Engineer: The target is 5-hydroxyisourate hydrolase from Candidatus Pelagibacterales: MSNGYLTTHVLDIYNGTPGKGIKGEIYIIENNKKNKIKEFNLNNEGRSESPILNKEEFRIGKYELVFYCGEYFKKFTNIKEPFFIDDVIIRFGINDTDQHYHVPLLVSPWSYSTYRGS
The starting antibody Fv is: VH: QVQLVQSGAEVRKPGASVTVSCKTSGYSFDEAFIVWVRQAPGQGLEWMGVIIVVVGQTYFAQKFKGRVTLTRDTSTSTVFMELSSLRSDDTAIYYCAREEFLRTPDGEVLVIHFWGQGTLVTVSS VL: DIVMTQSPLSLPVTPGEAASISCRSSQSRVTPNGYNRLDWYLQKPGQSPQLLIYLASNRATGVPHRFSGSGSGTEFTLKISRVEAEDVGVYYCMQSLLYSTFGQGTKVEIK

In silico complex, binder last:
Amino acid sequence: MSNGYLTTHVLDIYNGTPGKGIKGEIYIIENNKKNKIKEFNLNNEGRSESPILNKEEFRIGKYELVFYCGEYFKKFTNIKEPFFIDDVIIRFGINDTDQHYHVPLLVSPWSYSTYRGS
Amino acid sequence: QVQLVQSGAEVRKPGASVTVSCKTSGYSFDEAFIVWVRQAPGQGLEWMGVIIVVVGQTYFAQKFKGRVTLTRDTSTSTVFMELSSLRSDDTAIYYCAREEFLRTPDGEVLVIHFWGQGTLVTVSS
Amino acid sequence: DIVMTQSPLSLPVTPGEAASISCRSSQSRVTPNGYNRLDWYLQKPGQSPQLLIYLASNRATGVPHRFSGSGSGTEFTLKISRVEAEDVGVYYCMQSLLYSTFGQGTKVEIK
């Protein structure tokens, strides 16, 4: 039985706040195809309300997270479009179904960073 | 409690470089946003830049781009600020400071909250 | 760059008087939650700066209630209802976040 799950946390480092309301999507990559698993919105803390992948969805494979940061920054900045960093796409792998995977995103209109969090 | 302890005063000649260290304690170093601010004698505060420790990403005020480097050493919980090509008008007290999330009624916000004691750097011929 | 303009730059006060410091920014910065990104710091003689007020009006932990902040958009005010001797120092407003900018400072001193 799998004990693993997937979470995220988005910080808007330009405004110094969690990425409240940023829309996201997650895909699994199988046989050279991207298949959407679900869509989600980030809550007031910049997190999904529940794990992005629950224990039934959490399996070994390649995945892609998409964060729609462009429309978010359009609402909350006066920076001239198009932004240098628009939407953010993170491709990653899960190779152990008994681990918690945390994929944080630190994002601004000029840069982003991601890493495996805890 | 969060503490930031900086290295001691430095004297340099114009054209040299200087490195100021900022050791943190009290909270996880990996989560820190460490800001550098300077204050020339008799002058106000001037924001220089920030390092996001977990990823090493840096942002600098335009005035300092190309002359300032921020690095970190996670094994010692220390951030380093190096300023190169020193000029006499770089004489100042250099502060490190840590941003923290502070609560608001409907969320939280990053704010510069904890400050080091300052390091005097004197650049003289 | 955002320019922060404080007035007055020097503010001699008698203990027990009220004091008011204004800060004007060249442009407005507002968080996604609608808060004005304006913080106030006090630097007492010989000390590092300390946070007084964040997001225009929120007192930091341990800051006496005689300190209050107000304002929105590009105009902000810090008030001290009854100045005490320990309040001497230089007060800075700051437009925060990436590429932060401080005002010039307002020196408050006892006359």
């Amino acid at each position: 039985m799998s004990n693993g799950y997937l979470t995220t946390h988005v910080l808007d480092i330009y405004n110094g706040t969690p990425g409240k309301g940023i829309k996201g999507e997650i895909y699994i990559i199988e046989n050279n195809k991207k298949n959407k698993i679900k869509e989600f919105n980030l809550n007031n803390e910049g997190r999904s309300e529940s794990p992005i992948l629950n224990k039934e969805e959490f399996r070994i494979g390649k995945y892609e997270l998409v964060f729609y940061c462009g429309e978010y920054f359009k609402k909350f900045t006066n920076i001239k479009e198009p932004f240098f960093i628009d939407d953010v796409i993170i491709r990653f792998g899960i190779n152990d179904t008994d681990q918690h995977y945390h994929v944080p995103l630190l994002v601004s209109p000029w840069s982003y960073s991601t890493y495996r969090g805890s | 409690q969060v503490q930031l302890v900086q290295s001691g005063a430095e004297v340099r000649k114009p054209g040299a470089s200087v490195t100021v260290s900022c050791k943190t304690s009290g909270y996880s170093f990996d989560e820190a946003f460490i800001v550098w601010v300077r204050q020339a004698p008799g002058q106000g505060l001037e924001w220089m830049g920030v390092i996001i420790v977990v990823v090493g990403q840096t942002y600098f005020a335009q005035k300092f781009k190309g002359r300032v480097t921020l690095t970190r050493d996670t094994s010692t919980s220390t951030v380093f600020m190096e300023l190169s090509s020193l000029r006499s008008d770089d004489t100042a007290i250099y502060y490190c400071a840590r941003e923290e999330f502070l609560r608001t009624p409907d969320g939280e916000v990053l704010v510069i909250h904890f400050w080091g004691q300052g390091t005097l750097v004197t650049v003289s011929s | 760059d955002i320019v922060m303009t404080q007035s007055p730059l020097s503010l001699p006060v008698t203990p027990g008087e009220a004091a008011s410091i204004s800060c004007r920014s060249s442009q407005s910065r507002v968080t996604p939650n609608g808060y004005n990104r304006l913080d106030w710091y006090l630097q007492k003689p010989g000390q590092s700066p300390q946070l007084l007020i964040y997001l225009a009006s929120n007192r930091a932990t341990g800051v006496p209630h005689r300190f209050s902040g107000s304002g929105s958009g590009t105009e902000f005010t810090l008030k001290i209802s009854r100045v005490e001797a320990e309040d001497v120092g230089v007060y800075y407003c700051m437009q925060s976040l990436l590429y932060s900018t401080f005002g010039q400072g307002t020196k408050v001193e006892i006359k």

Analyst: Every structure and effect here comes from computational prediction, not measurement.

Engineer: Numbering sequentially along each chain, with H: for heavy, L: for light and no prefix for the target, what do H:Val54Glu and L:Leu98Phe do?

Analyst: H:Val54 rests against Tyr115, and L:Leu98 against Ile13 and Tyr14. Predicted affinity falls sharply. The mutant cannot be placed reliably on the target, so there are no contacts to interpret. A charge at one hydrophobic contact or extra bulk at the other could be responsible.

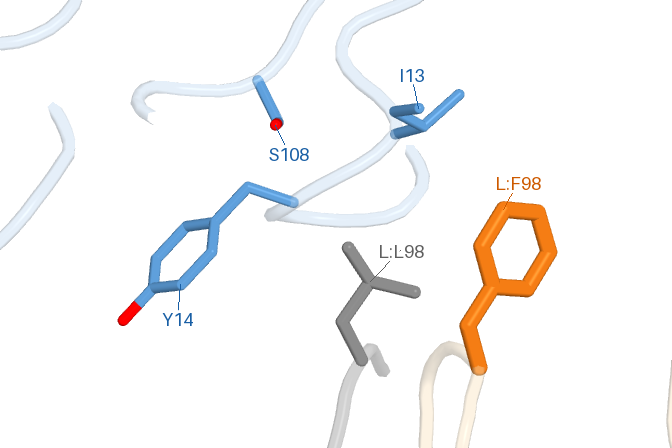
L:Leu98Phe is shown with the old side chain gray, the new one orange, and target residues Ile13, Tyr14 and Ser108 blue. Throughout, dashed lines are the polar contacts of just the one model drawn; the text goes by what most predictions agree on, which may be fewer bonds.

Engineer: What about H:Ile52Tyr with H:Tyr59Ser?

Analyst: Both original residues touch Ile13. H:Ile52 also meets Leu106, and H:Tyr59 hydrogen-bonds to Ser111. Predicted binding is reduced. H:Tyr52 keeps only Ile13, and H:Ser59 makes no lasting contact. New hydrogen bonds from H:Gln57 to Ser111 and Ser113 apparently cannot make up for the lost packing.

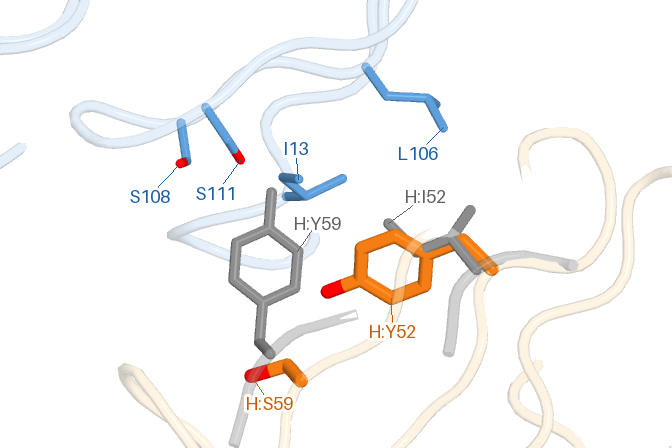
H:Ile52Tyr and H:Tyr59Ser appear with target residues Ile13, Leu106, Ser108 and Ser111.

Engineer: And H:Phe101Tyr with L:Asn33Trp?

Analyst: H:Phe101 lies against Leu11, while L:Asn33 grazes Lys20. The pair is predicted to impair binding. No dependable arrangement of the complex emerges, leaving it unclear whether the added hydroxyl or the large indole is at fault.

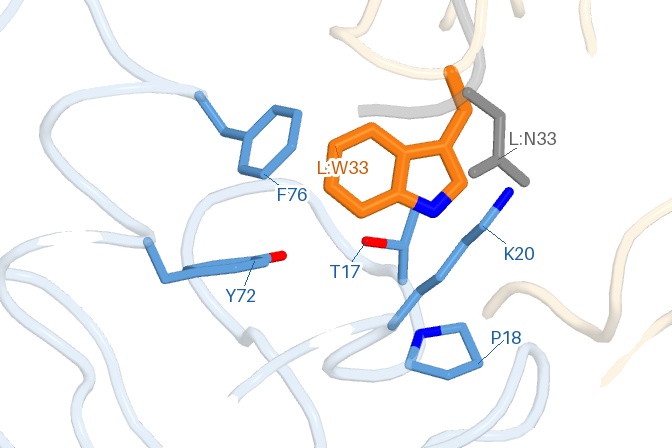
L:Asn33Trp is drawn with target residues Thr17, Pro18, Lys20, Tyr72 and Phe76.

Engineer: How do H:Asp106Gly and H:Glu108Ser fare in CDR-H3?

Analyst: H:Asp106 brushes Asn44, and H:Glu108 sits against Pro18. Predicted binding is improved, making this mutant the baseline. H:Gly106 still brushes Asn44, H:Ser108 lightly touches Gly16, Thr17, Pro18 and Glu45, and L:Leu97 gains Gly16. Removing two negative charges may ease repulsion from Glu45, though neither replacement is tested alone.

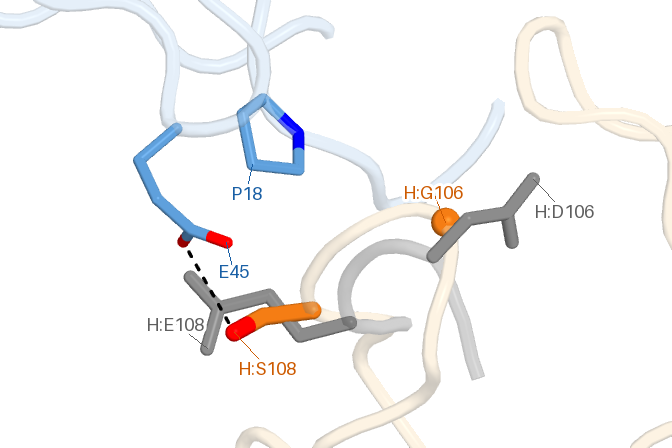
H:Glu108Ser and H:Asp106Gly appear with target residues Pro18 and Glu45.

Engineer: What happens with L:Leu98Tyr and L:Tyr99Phe in CDR-L3?

Analyst: L:Leu98 contacts Ile13 and Tyr14, and L:Tyr99 leans on Trp110. Predicted affinity falls. L:Tyr98 meets Tyr14 and Trp110, with a backbone hydrogen bond to Tyr14, but loses Ile13, and L:Phe99 disengages. The new ring at L:98 may displace its neighbour from Trp110, or the missing hydroxyl may matter.

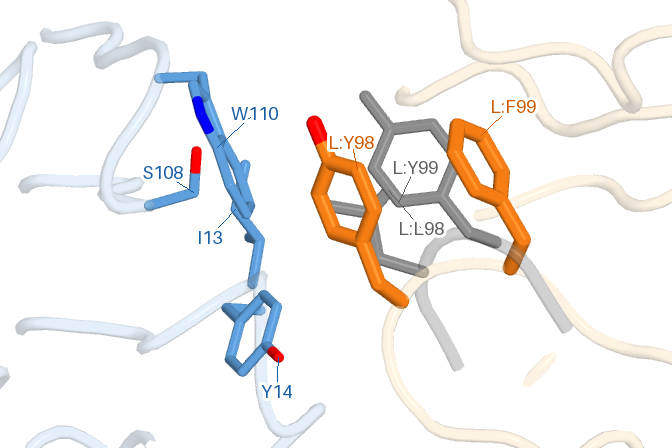
L:Leu98Tyr and L:Tyr99Phe are shown with target residues Ile13, Tyr14, Ser108 and Trp110.

Engineer: Suppose the replacements are H:Phe101Trp and L:Arg29Tyr.

Analyst: H:Phe101 touches Leu11, while L:Arg29 lies against Tyr14 and hydrogen-bonds to its backbone. Predicted affinity rises, and both join the baseline. H:Trp101 spans Leu11, Gly16, Thr17 and Pro18, whereas L:Tyr29 has no stable contact. L:Arg37 gains hydrogen bonds to the Asn15 and Gly16 backbones, and L:Ser28 gains one to Asn78, although a few packing contacts disappear. The broader indole plausibly covers this strand better, but the light-chain rearrangement could also contribute.

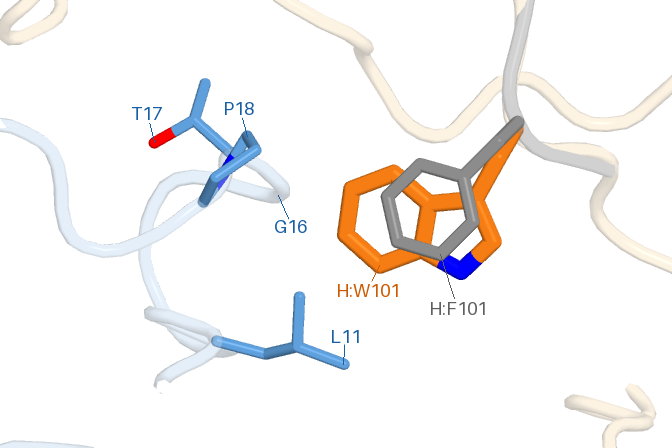
H:Phe101Trp appears with target residues Leu11, Gly16, Thr17 and Pro18.

Engineer: What of H:Gly107Tyr with L:Leu98Val?

Analyst: H:Gly107 skims Asn44 and Glu45, and L:Leu98 now touches Ile13, Tyr14 and Trp110. Predicted binding is greatly reduced. H:Tyr107 finds no steady partner, L:Val98 holds only Tyr14, and H:Ser108 loses the hydrogen bonds it makes to Glu45 in the baseline. Valine probably lacks leucine's reach, and glycine may allow a loop shape that tyrosine resists.

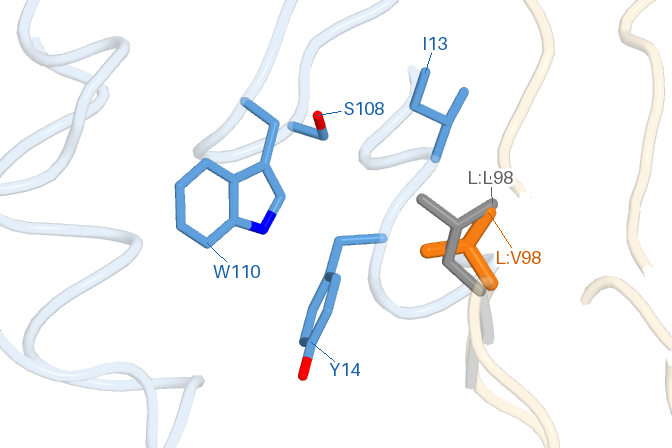
L:Leu98Val is drawn with target residues Ile13, Tyr14, Ser108 and Trp110.

Engineer: And L:Arg37Lys with L:Tyr99Asp?

Analyst: L:Arg37 bonds to the Asn15 and Gly16 backbones, and L:Tyr99 rests on Trp110. These replacements are predicted to impair binding. Lysine keeps the Asn15 bond but merely touches Gly16, and aspartate leaves Trp110. Arginine's branched tip may bridge backbone oxygens better, and a small acid is probably a poor substitute for an aromatic face.

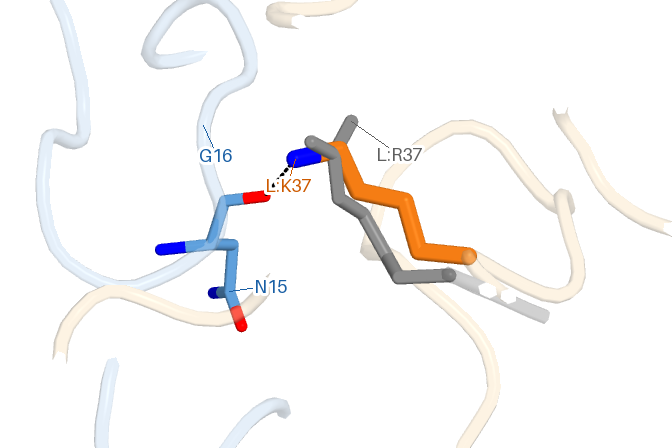
L:Arg37Lys appears with target residues Asn15 and Gly16.

Engineer: How about H:Val55Gly and L:Thr31Asn?

Analyst: H:Val55 in CDR-H2 contacts Leu106, Ser113 and Tyr115, and L:Thr31 in CDR-L1 contacts Asn15. Predicted binding is improved, so this mutant becomes the baseline. H:Gly55 only grazes Ser113, and L:Asn31 only grazes Phe76. However, H:Gln57 gains hydrogen bonds to Ser113 and the Ser111 backbone, and settles against Tyr112. Glycine may let the loop lie closer along that strand, though the two replacements' effects cannot be separated.

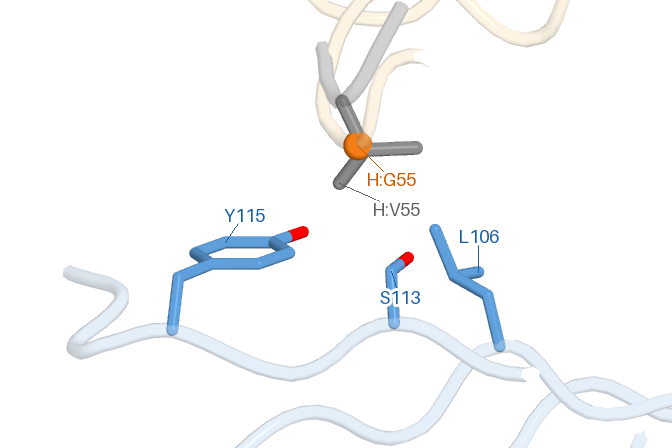
H:Val55Gly is shown with target residues Leu106, Ser113 and Tyr115.

Engineer: What do L:Asn58Leu and L:Leu97Gly do?

Analyst: L:Asn58 in CDR-L2 has no regular target contact, while L:Leu97 presses on Tyr14. Predicted affinity falls. L:Leu58 stays unengaged, L:Gly97 scarcely reaches Tyr14, and H:Gln57 loses its Ser111 bonds. Stripping hydrophobic cover from Tyr14 is a likely cause, though not an isolated one.

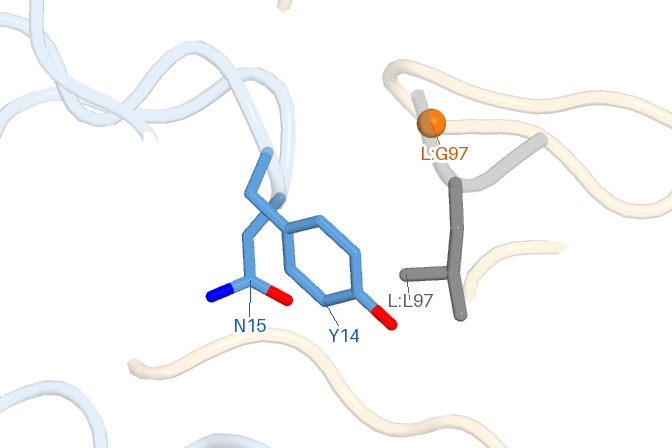
L:Leu97Gly appears with target residues Tyr14 and Asn15.

Engineer: And L:Asn33Phe with L:Asn36Ser, both in CDR-L1?

Analyst: L:Asn33 lightly touches Thr17 and Lys20, and L:Asn36 has no persistent contact. Predicted binding is essentially unchanged, so the baseline stays. L:Phe33 lies against Thr17, Pro18, Lys20 and Asn44, while L:Ser36 remains unengaged. Covering such a polar patch with a hydrophobic ring may bring little net benefit.

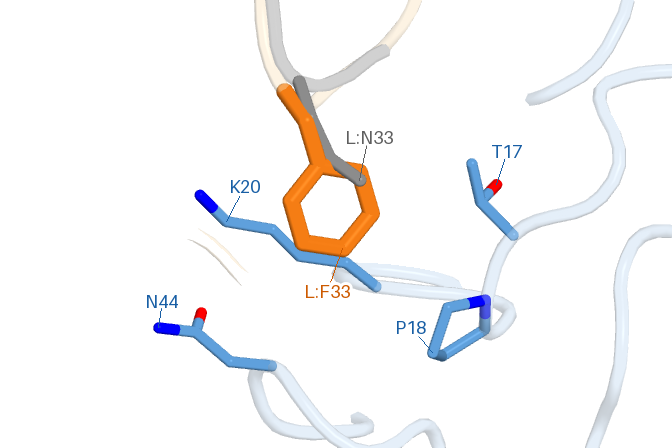
L:Asn33Phe is drawn with target residues Thr17, Pro18, Lys20 and Asn44.

Engineer: What follows from H:Ile52Val and H:Val54Thr?

Analyst: H:Ile52 meets Ile13, and H:Val54 meets Tyr115. Predicted binding is reduced. Both contacts survive, and H:Thr54 adds Leu106, so the contacts do not explain the result. Lower hydrophobicity at these positions is one possibility.

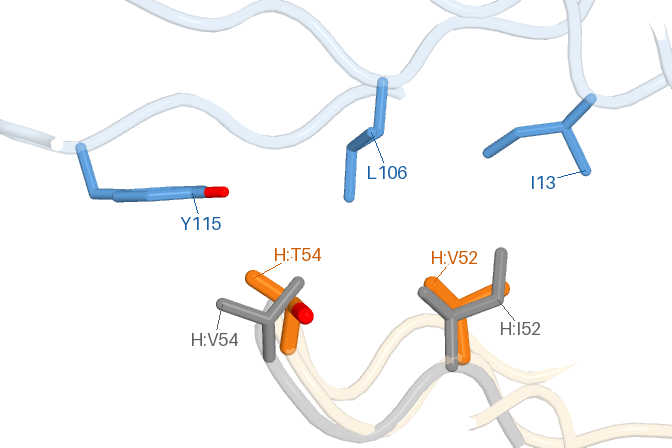
H:Val54Thr and H:Ile52Val appear with target residues Ile13, Leu106 and Tyr115.

Engineer: How does H:Gln57Leu with L:Leu98Trp compare?

Analyst: H:Gln57 hydrogen-bonds to Ser111 and Ser113 and touches Tyr112, while L:Leu98 sits against Tyr14 and Trp110. Predicted affinity falls steeply, and the complex has no trustworthy geometry. Leucine cannot make glutamine's side-chain hydrogen bonds, and tryptophan may crowd its site, so either could be responsible.

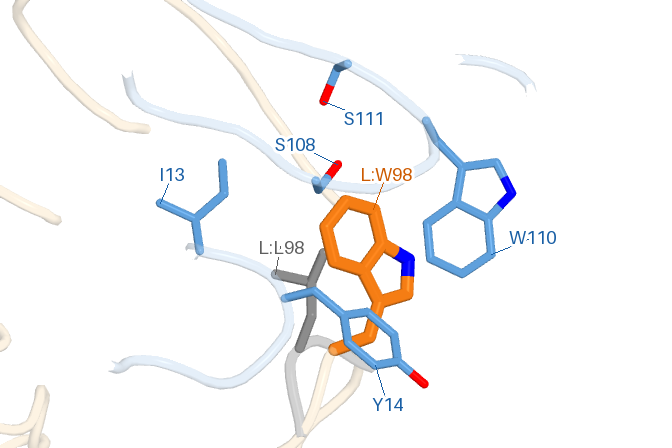
L:Leu98Trp is shown with target residues Ile13, Tyr14, Ser108, Trp110 and Ser111.

Engineer: What about L:Arg37Ser with L:Tyr99Trp?

Analyst: In the baseline, L:Arg37 bonds to the Asn15 backbone, and L:Tyr99 contacts Trp110. The pair is predicted to impair binding severely. L:Trp99 reaches both Tyr14 and Trp110, but L:Ser37 loses hold of the target, and H:Gln57 loses its bond to the Ser111 backbone. Serine is probably too short, and the larger ring may also shift the interface.

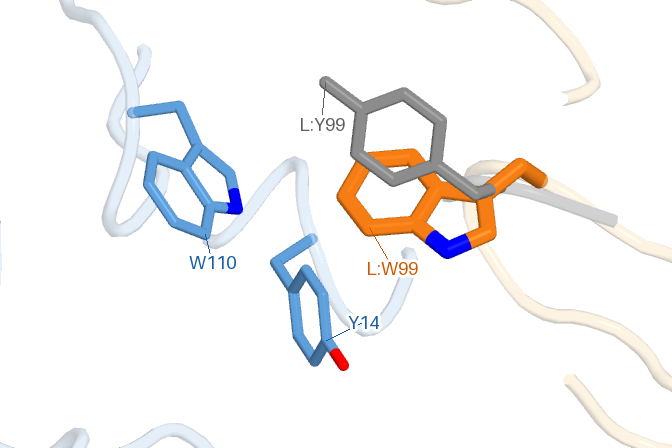
L:Tyr99Trp appears with target residues Tyr14 and Trp110.

Engineer: Which design is best overall?

Analyst: It carries H:Val55Gly, H:Phe101Trp, H:Asp106Gly, H:Glu108Ser, L:Arg29Tyr and L:Thr31Asn. Predicted binding is greatly improved over the start, and the interface is modelled with confidence. Its sequence is: VH: QVQLVQSGAEVRKPGASVTVSCKTSGYSFDEAFIVWVRQAPGQGLEWMGVIIVVGGQTYFAQKFKGRVTLTRDTSTSTVFMELSSLRSDDTAIYYCAREEWLRTPGGSVLVIHFWGQGTLVTVSS VL: DIVMTQSPLSLPVTPGEAASISCRSSQSYVNPNGYNRLDWYLQKPGQSPQLLIYLASNRATGVPHRFSGSGSGTEFTLKISRVEAEDVGVYYCMQSLLYSTFGQGTKVEIK

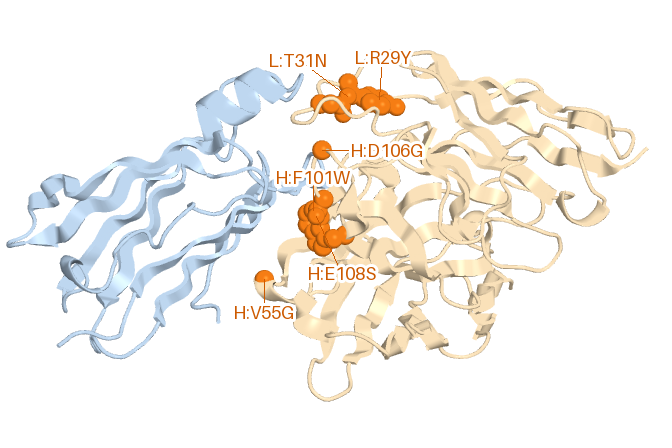
The whole final complex shows the target in pale blue, the binder in pale orange, and side chains that differ from the start as orange spheres.

Engineer: What does this target want from a binder?

Analyst: The predictions favor hydrophobic cover for Ile13 from H:Phe33, H:Ile52 and H:Tyr59, for Tyr115 from H:Val54, and for Tyr14 and Trp110 from L:Leu97, L:Leu98 and L:Tyr99. A broad ring at H:101 covers Leu11, Gly16 and Thr17, while L:Val30 and L:Pro32 meet Phe76. Hydrogen bonds run from H:Gln57 and H:Tyr59 to the strand serines, from L:Arg37 to the Asn15 backbone, and between the backbones of H:Leu110 and Gly16.

Because replacements come in pairs, individual preferences remain inferences. The predictions lean toward small, uncharged residues at H:55 and H:106 through H:108. They disfavor polar residues at H:54, aromatics or valine at L:98, shorter side chains at H:59, L:37 or L:97, and giving up the amide of H:Gln57.